Interviewer: The target is a molybdate transport system regulatory protein from Rhodospirillales.

Target sequence: MSSEETLNLQLRLKIRLENGTIGPGKIALLEHVEKEGSISAAGRALGVPFRRAWLLIETLNQALGRPVVQTTQGGRSGGGAKLTPLGARVVALYRGAQAQTDALRVELRESLARALDAPDS

Starting nanobody, numbered sequentially: QVQLQESGGGLVQAGGSLRLSCAASGGTFSLDVMGWFRQAPGKEREFVAASIRGIPFPYYADSVRGRFTISRDNAKNTVYLEMNSLKPEDTAVYYCAAERELKSSVFRPENYDFWGQGTQVTVSS

Modelled complex:
Amino acid sequence: MSSEETLNLQLRLKIRLENGTIGPGKIALLEHVEKEGSISAAGRALGVPFRRAWLLIETLNQALGRPVVQTTQGGRSGGGAKLTPLGARVVALYRGAQAQTDALRVELRESLARALDAPDS
Amino acid sequence: QVQLQESGGGLVQAGGSLRLSCAASGGTFSLDVMGWFRQAPGKEREFVAASIRGIPFPYYADSVRGRFTISRDNAKNTVYLEMNSLKPEDTAVYYCAAERELKSSVFRPENYDFWGQGTQVTVSS
Repeated sequence: MSSEETLNLQLRLKIRLENGTIGPGKIALLEHVEKEGSISAAGRALGVPFRRAWLLIETLNQALGRPVVQTTQGGRSGGGAKLTPLGARVVALYRGAQAQTDALRVELRESLARALDAPDS
Repeated sequence: QVQLQESGGGLVQAGGSLRLSCAASGGTFSLDVMGWFRQAPGKEREFVAASIRGIPFPYYADSVRGRFTISRDNAKNTVYLEMNSLKPEDTAVYYCAAERELKSSVFRPENYDFWGQGTQVTVSS
């Protein structure tokens, strides 16, 4: 079996803080809050009910110690929402770090493949 | 008001290099995001690269990743774009853009508050 066939290398980025974690699901929710303009619409985009979407955002607030979403007055949308400046920076940090992780995955796969093909790794 | 001035454009052969500069003026302030967009004739303006103040890694369009390097001098409110391994497809007017406070995505031109007038980059075959 060649090293290429063995190596389906995956890296998963999860940021652990003292009071909680930041992962791709919560970040996707924040991105949809900004895109859709409300928590309920963001939940619908991701297939989760409003109450669950709100709780996921609250876990981010607790992990960071500050709000990541702020409410806006939205007429027919029943109260809108957008990211706070902290929320926007957290999304940017996570997505930037994820891009670095993708680059690292490629390098790691190549290095590990060479090690697997070598007589003494 | 914030004004952005690009420089460094020009004509270069394929495989060559250019360095663009963009200086922000019109106040003493921090710009959260400084970045580059480009527009080829008949095409929509597209994202190239961005740097967010306080974030240690830059953002690139897939088409330029590995060939272009953005860097930023916050003391001078200046952003640079080192363009290597240039291709004819990179031919465009390159625009500097800035955002005072990061709102959401660096990839969307409508999120940027300030724009330069552009500098032409032409890559010949």

Designer: Every structure and outcome here is a computed prediction, not a measurement.

Interviewer: Could the binder swaps Tyr59→Lys and Leu102→Tyr boost affinity?

Designer: No, predicted binding drops sharply. Tyr59, in CDR2, originally hydrogen-bonds to the backbone of target Ala92 and rests on Gly96, while Leu102, in CDR3, lies against target Ala88 and Arg89. The candidate has no reliable pose, and neither swap can be singled out.

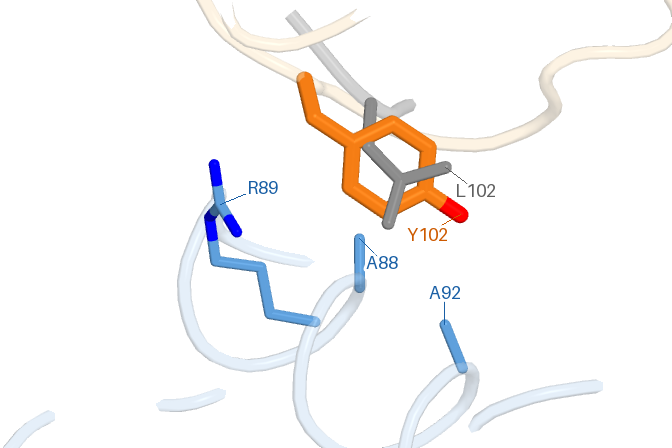
Leu102→Tyr beside Ala88, Arg89 and Ala92, with the old side chain gray, the new one orange and target residues blue. These views use one predicted model apiece and draw its polar contacts as dashes; the discussion ignores those that don't recur across predictions.

Interviewer: How does Glu101→Pro with Ser104→Ile compare with the incumbent?

Designer: Its predicted affinity falls short. These CDR3 residues start against target Pro85 and Glu34, respectively. Proline might distort the loop, or isoleucine might suit the acidic neighbor poorly, but the new pose is too uncertain to tell.

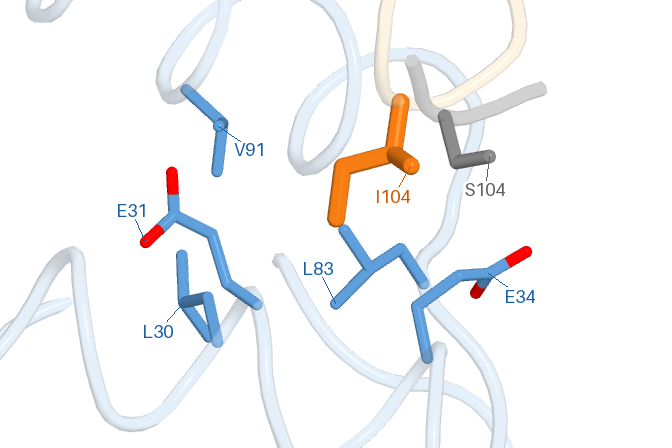
Ser104→Ile near target Glu31, Glu34, Leu83 and Val91.

Interviewer: Are Gly54→Thr and Ser104→Met tolerated together?

Designer: No, predicted affinity is lost. Gly54, in CDR2, only grazes target Arg89, and Ser104 sits against Glu34. Both swaps add bulk, but with no dependable pose the cause stays open.

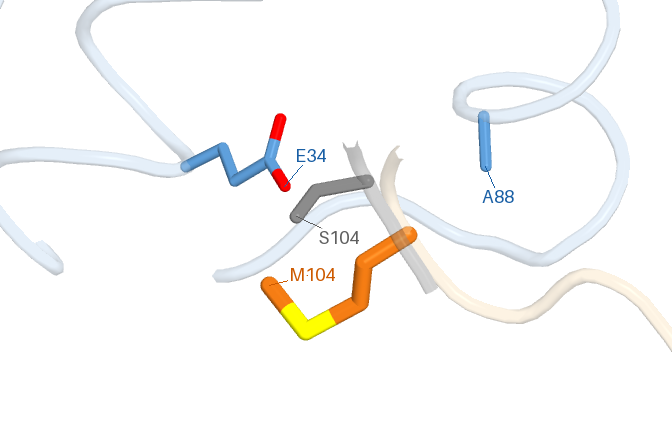
Ser104→Met near target Glu34 and Ala88.

Interviewer: With Ile55→Leu, is binding tightened or loosened?

Designer: Loosened, by the look of the prediction. Ile55, in CDR2, nestles against target Ala92 and Leu93, whereas leucine yields no convincing pose. The two are equally large and similarly greasy, so shape may matter.

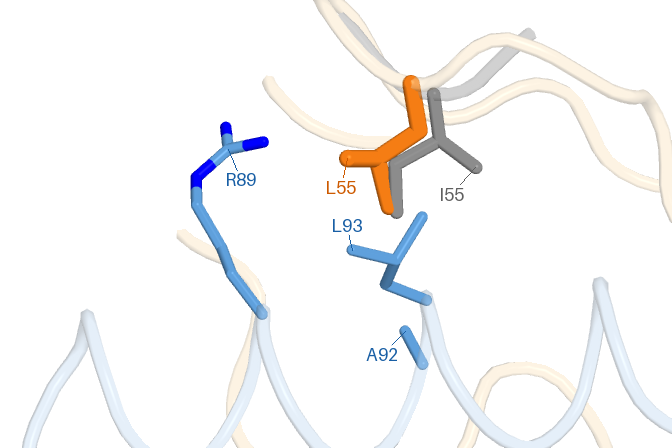
Ile55→Leu beside target Arg89, Ala92 and Leu93.

Interviewer: Is Tyr59→Trp beneficial, detrimental or neutral?

Designer: Strongly detrimental to predicted binding, and the pose becomes uncertain. Tryptophan lacks the hydroxyl that tyrosine offers to the backbone of target Ala92, and its larger ring may fit poorly over Gly96.

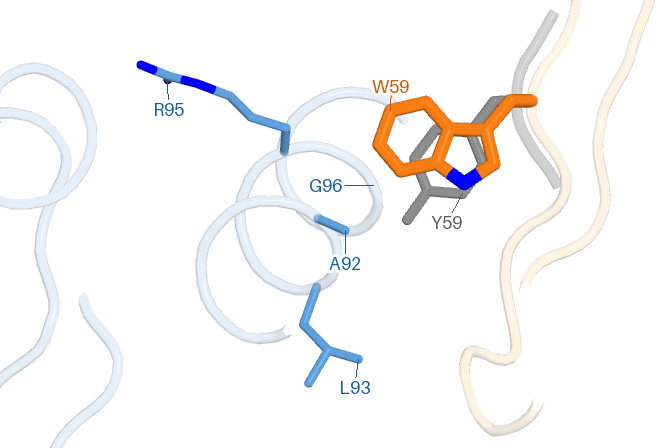
Tyr59→Trp near target Ala92, Leu93, Arg95 and Gly96.

Interviewer: Could Glu101→Leu boost affinity?

Designer: No, predicted binding stays level. Leucine leans on target Pro85 just as glutamate does, suggesting that this contact needs no charge. The starting design remains the incumbent.

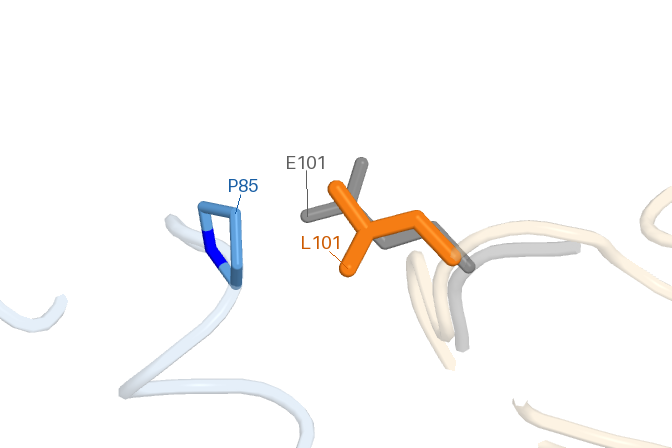
Glu101→Leu beside target Pro85.

Interviewer: How does Ile55→Met with Phe57→Thr compare?

Designer: It falls far short in predicted affinity, with no trustworthy pose. In the incumbent, Ile55 meets target Ala92 and Leu93, and CDR2's Phe57 spreads across Leu93, Gly96, Ala97 and Gln100. Threonine could hardly cover that stretch of helix, though either swap may contribute.

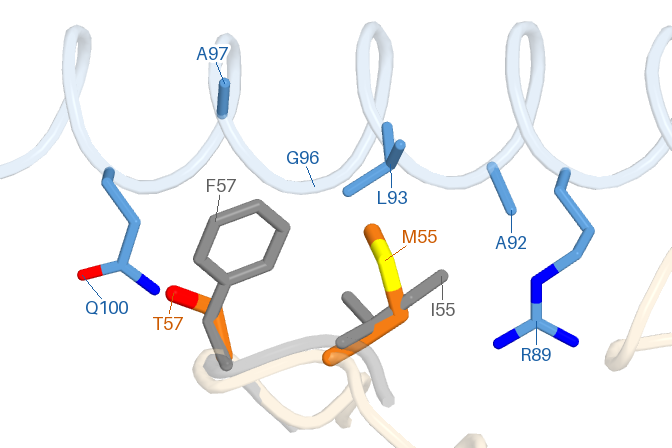
Phe57→Thr and Ile55→Met, laid onto the earlier pose, near target Ala92, Leu93, Gly96, Ala97 and Gln100.

Interviewer: Are Glu101→Leu and Ser105→Pro tolerated together?

Designer: Yes, and predicted affinity even improves. Leu101 keeps the contact with target Pro85. Ser105, in CDR3, has no steady partner, but proline settles against target Glu34, Leu83, Ala88 and Val91. The binder gives up Ile55's packing on Ala92 and Ser104's on Glu34.

Since Glu101→Leu alone is neutral, proline probably supplies the gain, filling a largely hydrophobic patch and perhaps stiffening the loop. Both swaps carry forward.

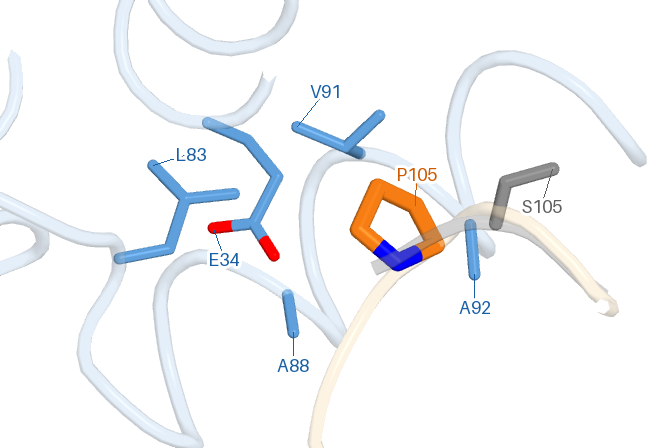
Ser105→Pro among target Glu34, Leu83, Ala88 and Val91.

Interviewer: Does Gly54→Asp tighten or loosen binding?

Designer: It tightens predicted binding, and this candidate becomes the incumbent. Neither residue holds a steady contact with the target, so contacts don't explain the gain. Longer-range attraction to target Arg89 is one possibility.

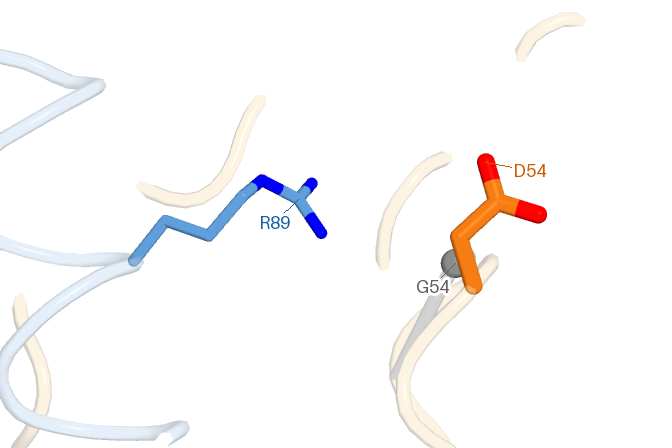
Gly54→Asp with target Arg89.

Interviewer: Which label fits Tyr59→Gln: beneficial, detrimental or neutral?

Designer: Detrimental, as predicted. Tyrosine lies against target Ala92 and Gly96 and bonds to the Ala92 backbone, while glutamine merely brushes both. With tryptophan also unfavorable, the site seems to want tyrosine's particular combination of ring and hydroxyl.

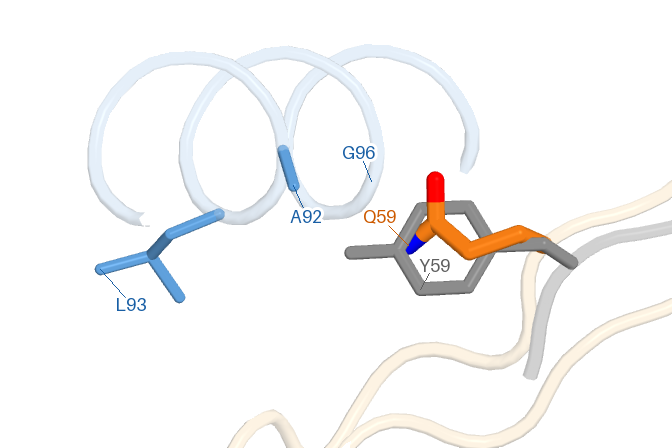
Tyr59→Gln near target Ala92, Leu93 and Gly96.

Interviewer: Could Leu102→Trp with Lys103→Leu boost affinity?

Designer: No, predicted binding is greatly reduced. Leu102 sits against target Ala88 and Arg89, while its CDR3 neighbor Lys103 hardly reaches Ala88. Changing the closer contact seems riskier, but the candidate has no reliable pose to check.

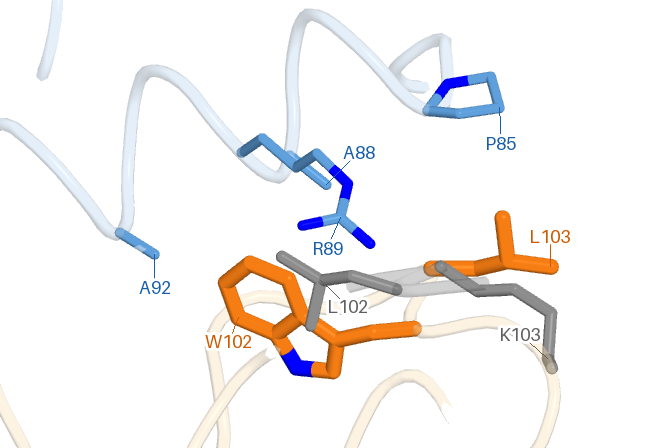
Leu102→Trp and Lys103→Leu near target Pro85, Ala88, Arg89 and Ala92.

Interviewer: How does Ser104→Phe compare with the incumbent?

Designer: It falls far below in predicted affinity. In the incumbent, Ser104 hydrogen-bonds to target Glu34. Phenylalanine loses that bond and presses against Glu31, Glu34, Leu83, Ala88 and Val91, while binder Pro105 loses Glu34, Leu83 and Ala88. The ring apparently evicts a better-fitting neighbor.

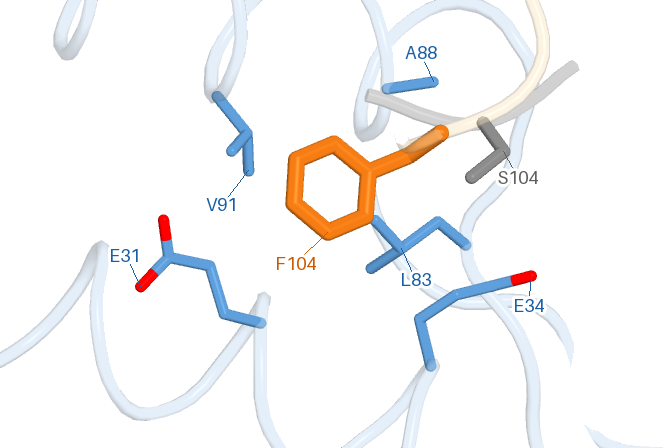
Ser104→Phe among target Glu31, Glu34, Leu83, Ala88 and Val91.

Interviewer: Is Leu102→Ile tolerated?

Designer: Yes, with predicted affinity essentially unchanged. Isoleucine keeps the contacts with target Ala88 and Arg89, so either aliphatic shape seems to fit. The incumbent keeps leucine.

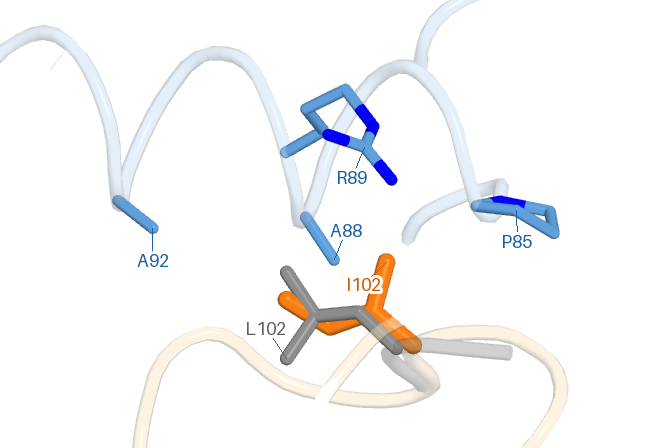
Leu102→Ile beside target Pro85, Ala88, Arg89 and Ala92.

Interviewer: With Ile52→Leu and Pro105→Val, is binding tightened or loosened?

Designer: Greatly loosened, in the prediction. Ile52, in CDR2, skims target Arg89 and Ala92, and leucine skims only Ala92. Valine gives up proline's hold on Glu34, Leu83 and Ala88, and scarcely reaches Val91. Binder Ser104 gains packing on Glu34, but binder Arg53 comes close to the like-charged target Arg89. Losing proline is a plausible cause, though the swaps aren't separated.

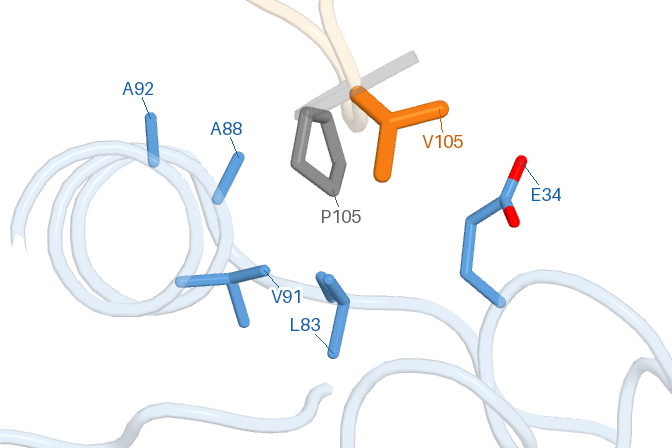
Pro105→Val near target Glu34, Leu83, Ala88 and Val91.

Interviewer: Is Leu102→Trp alone beneficial, detrimental or neutral?

Designer: Severely detrimental to predicted binding. Leucine's fit against target Ala88 and Arg89 gives way to an uncertain pose, even with Lys103 intact. Since isoleucine is accepted, the large ring is probably too bulky.

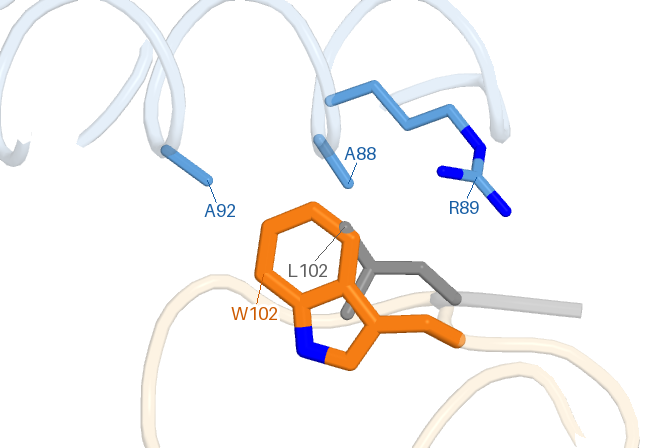
Leu102→Trp beside target Ala88, Arg89 and Ala92.

Interviewer: Could Ile55→Met alone boost affinity?

Designer: No, predicted binding stays about level, so Ile55 remains. It now rests only on target Leu93, while methionine also reaches Arg89 and Ala92, without evident benefit. That points toward Phe57→Thr as the trouble in the earlier pair, although the incumbent has since changed.

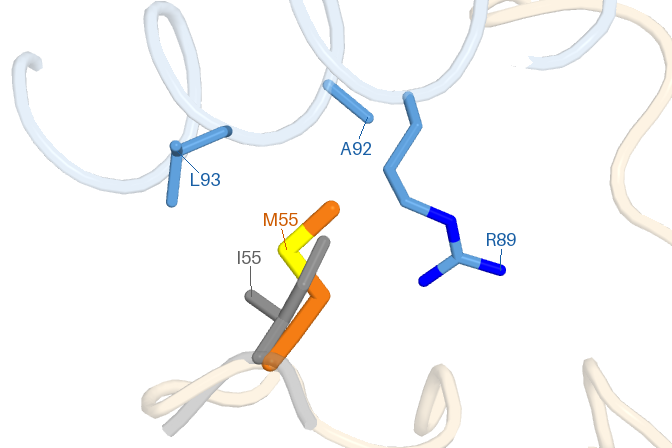
Ile55→Met beside target Arg89, Ala92 and Leu93.

Interviewer: How does Asp32→Phe with Phe57→Tyr compare?

Designer: It falls far short in predicted affinity and has no dependable pose. Phenylalanine cannot form the salt bridge that Asp32, in CDR1, makes with target Arg89. Tyrosine adds a hydroxyl to the ring that covers Leu93, Gly96, Ala97 and Gln100. Either change could be costly.

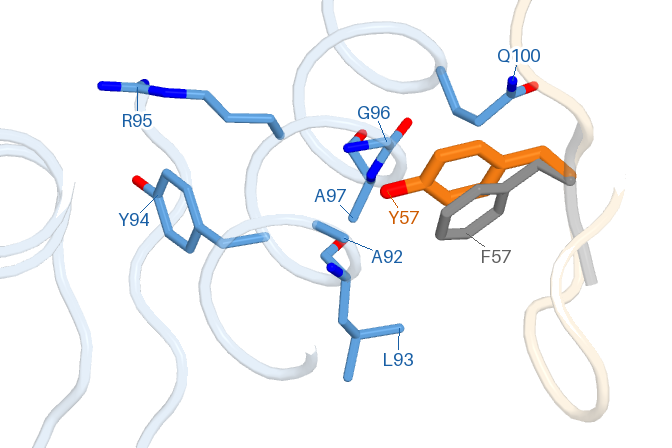
Phe57→Tyr, laid onto the earlier pose, near target Leu93, Gly96, Ala97 and Gln100.

Interviewer: Which design comes out best overall?

Designer: The one carrying Gly54→Asp, Glu101→Leu and Ser105→Pro. Its predicted binding is far better than the starting design's, with moderate confidence in the interface.

Final sequence: QVQLQESGGGLVQAGGSLRLSCAASGGTFSLDVMGWFRQAPGKEREFVAASIRDIPFPYYADSVRGRFTISRDNAKNTVYLEMNSLKPEDTAVYYCAAERLLKSPVFRPENYDFWGQGTQVTVSS

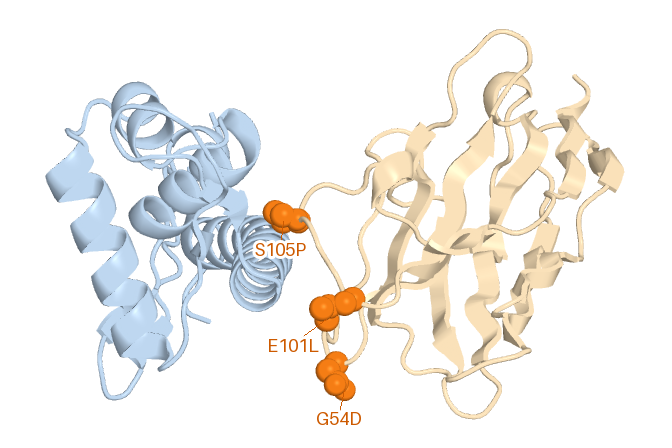
The final complex, with the target pale blue, the binder pale orange and the side chains from Gly54→Asp, Glu101→Leu and Ser105→Pro as orange spheres.

Interviewer: What does this target want from a binder?

Designer: The predictions favor close-fitting side chains along the target's helical surface from Pro85 to Gln100, with polar partners for its charges. Binder Asp32 pairs with target Arg89, to which binder Arg53 makes a backbone hydrogen bond. Target Glu34 takes a hydrogen bond from binder Ser104 and a salt bridge from binder Arg108.

In CDR2, they favor Tyr59 at the target's Ala92 backbone, Phe57 across Leu93 to Gln100, isoleucine or methionine at 55, and Asp54 despite its lack of steady contact. In CDR3, they favor Pro105 on the target's Leu83, Ala88 and Val91 patch, a small polar residue at 104, and leucine or isoleucine at 102. Position 101 accepts glutamate or leucine.

They disfavor bulky rings at 102 and 104, leucine at 55, and each replacement tried for Tyr59. Candidates that change Asp32, Phe57 or Pro105 also fare poorly, though always alongside a second swap. Extra contacts alone promise little, especially when they displace a neighbor that already fits.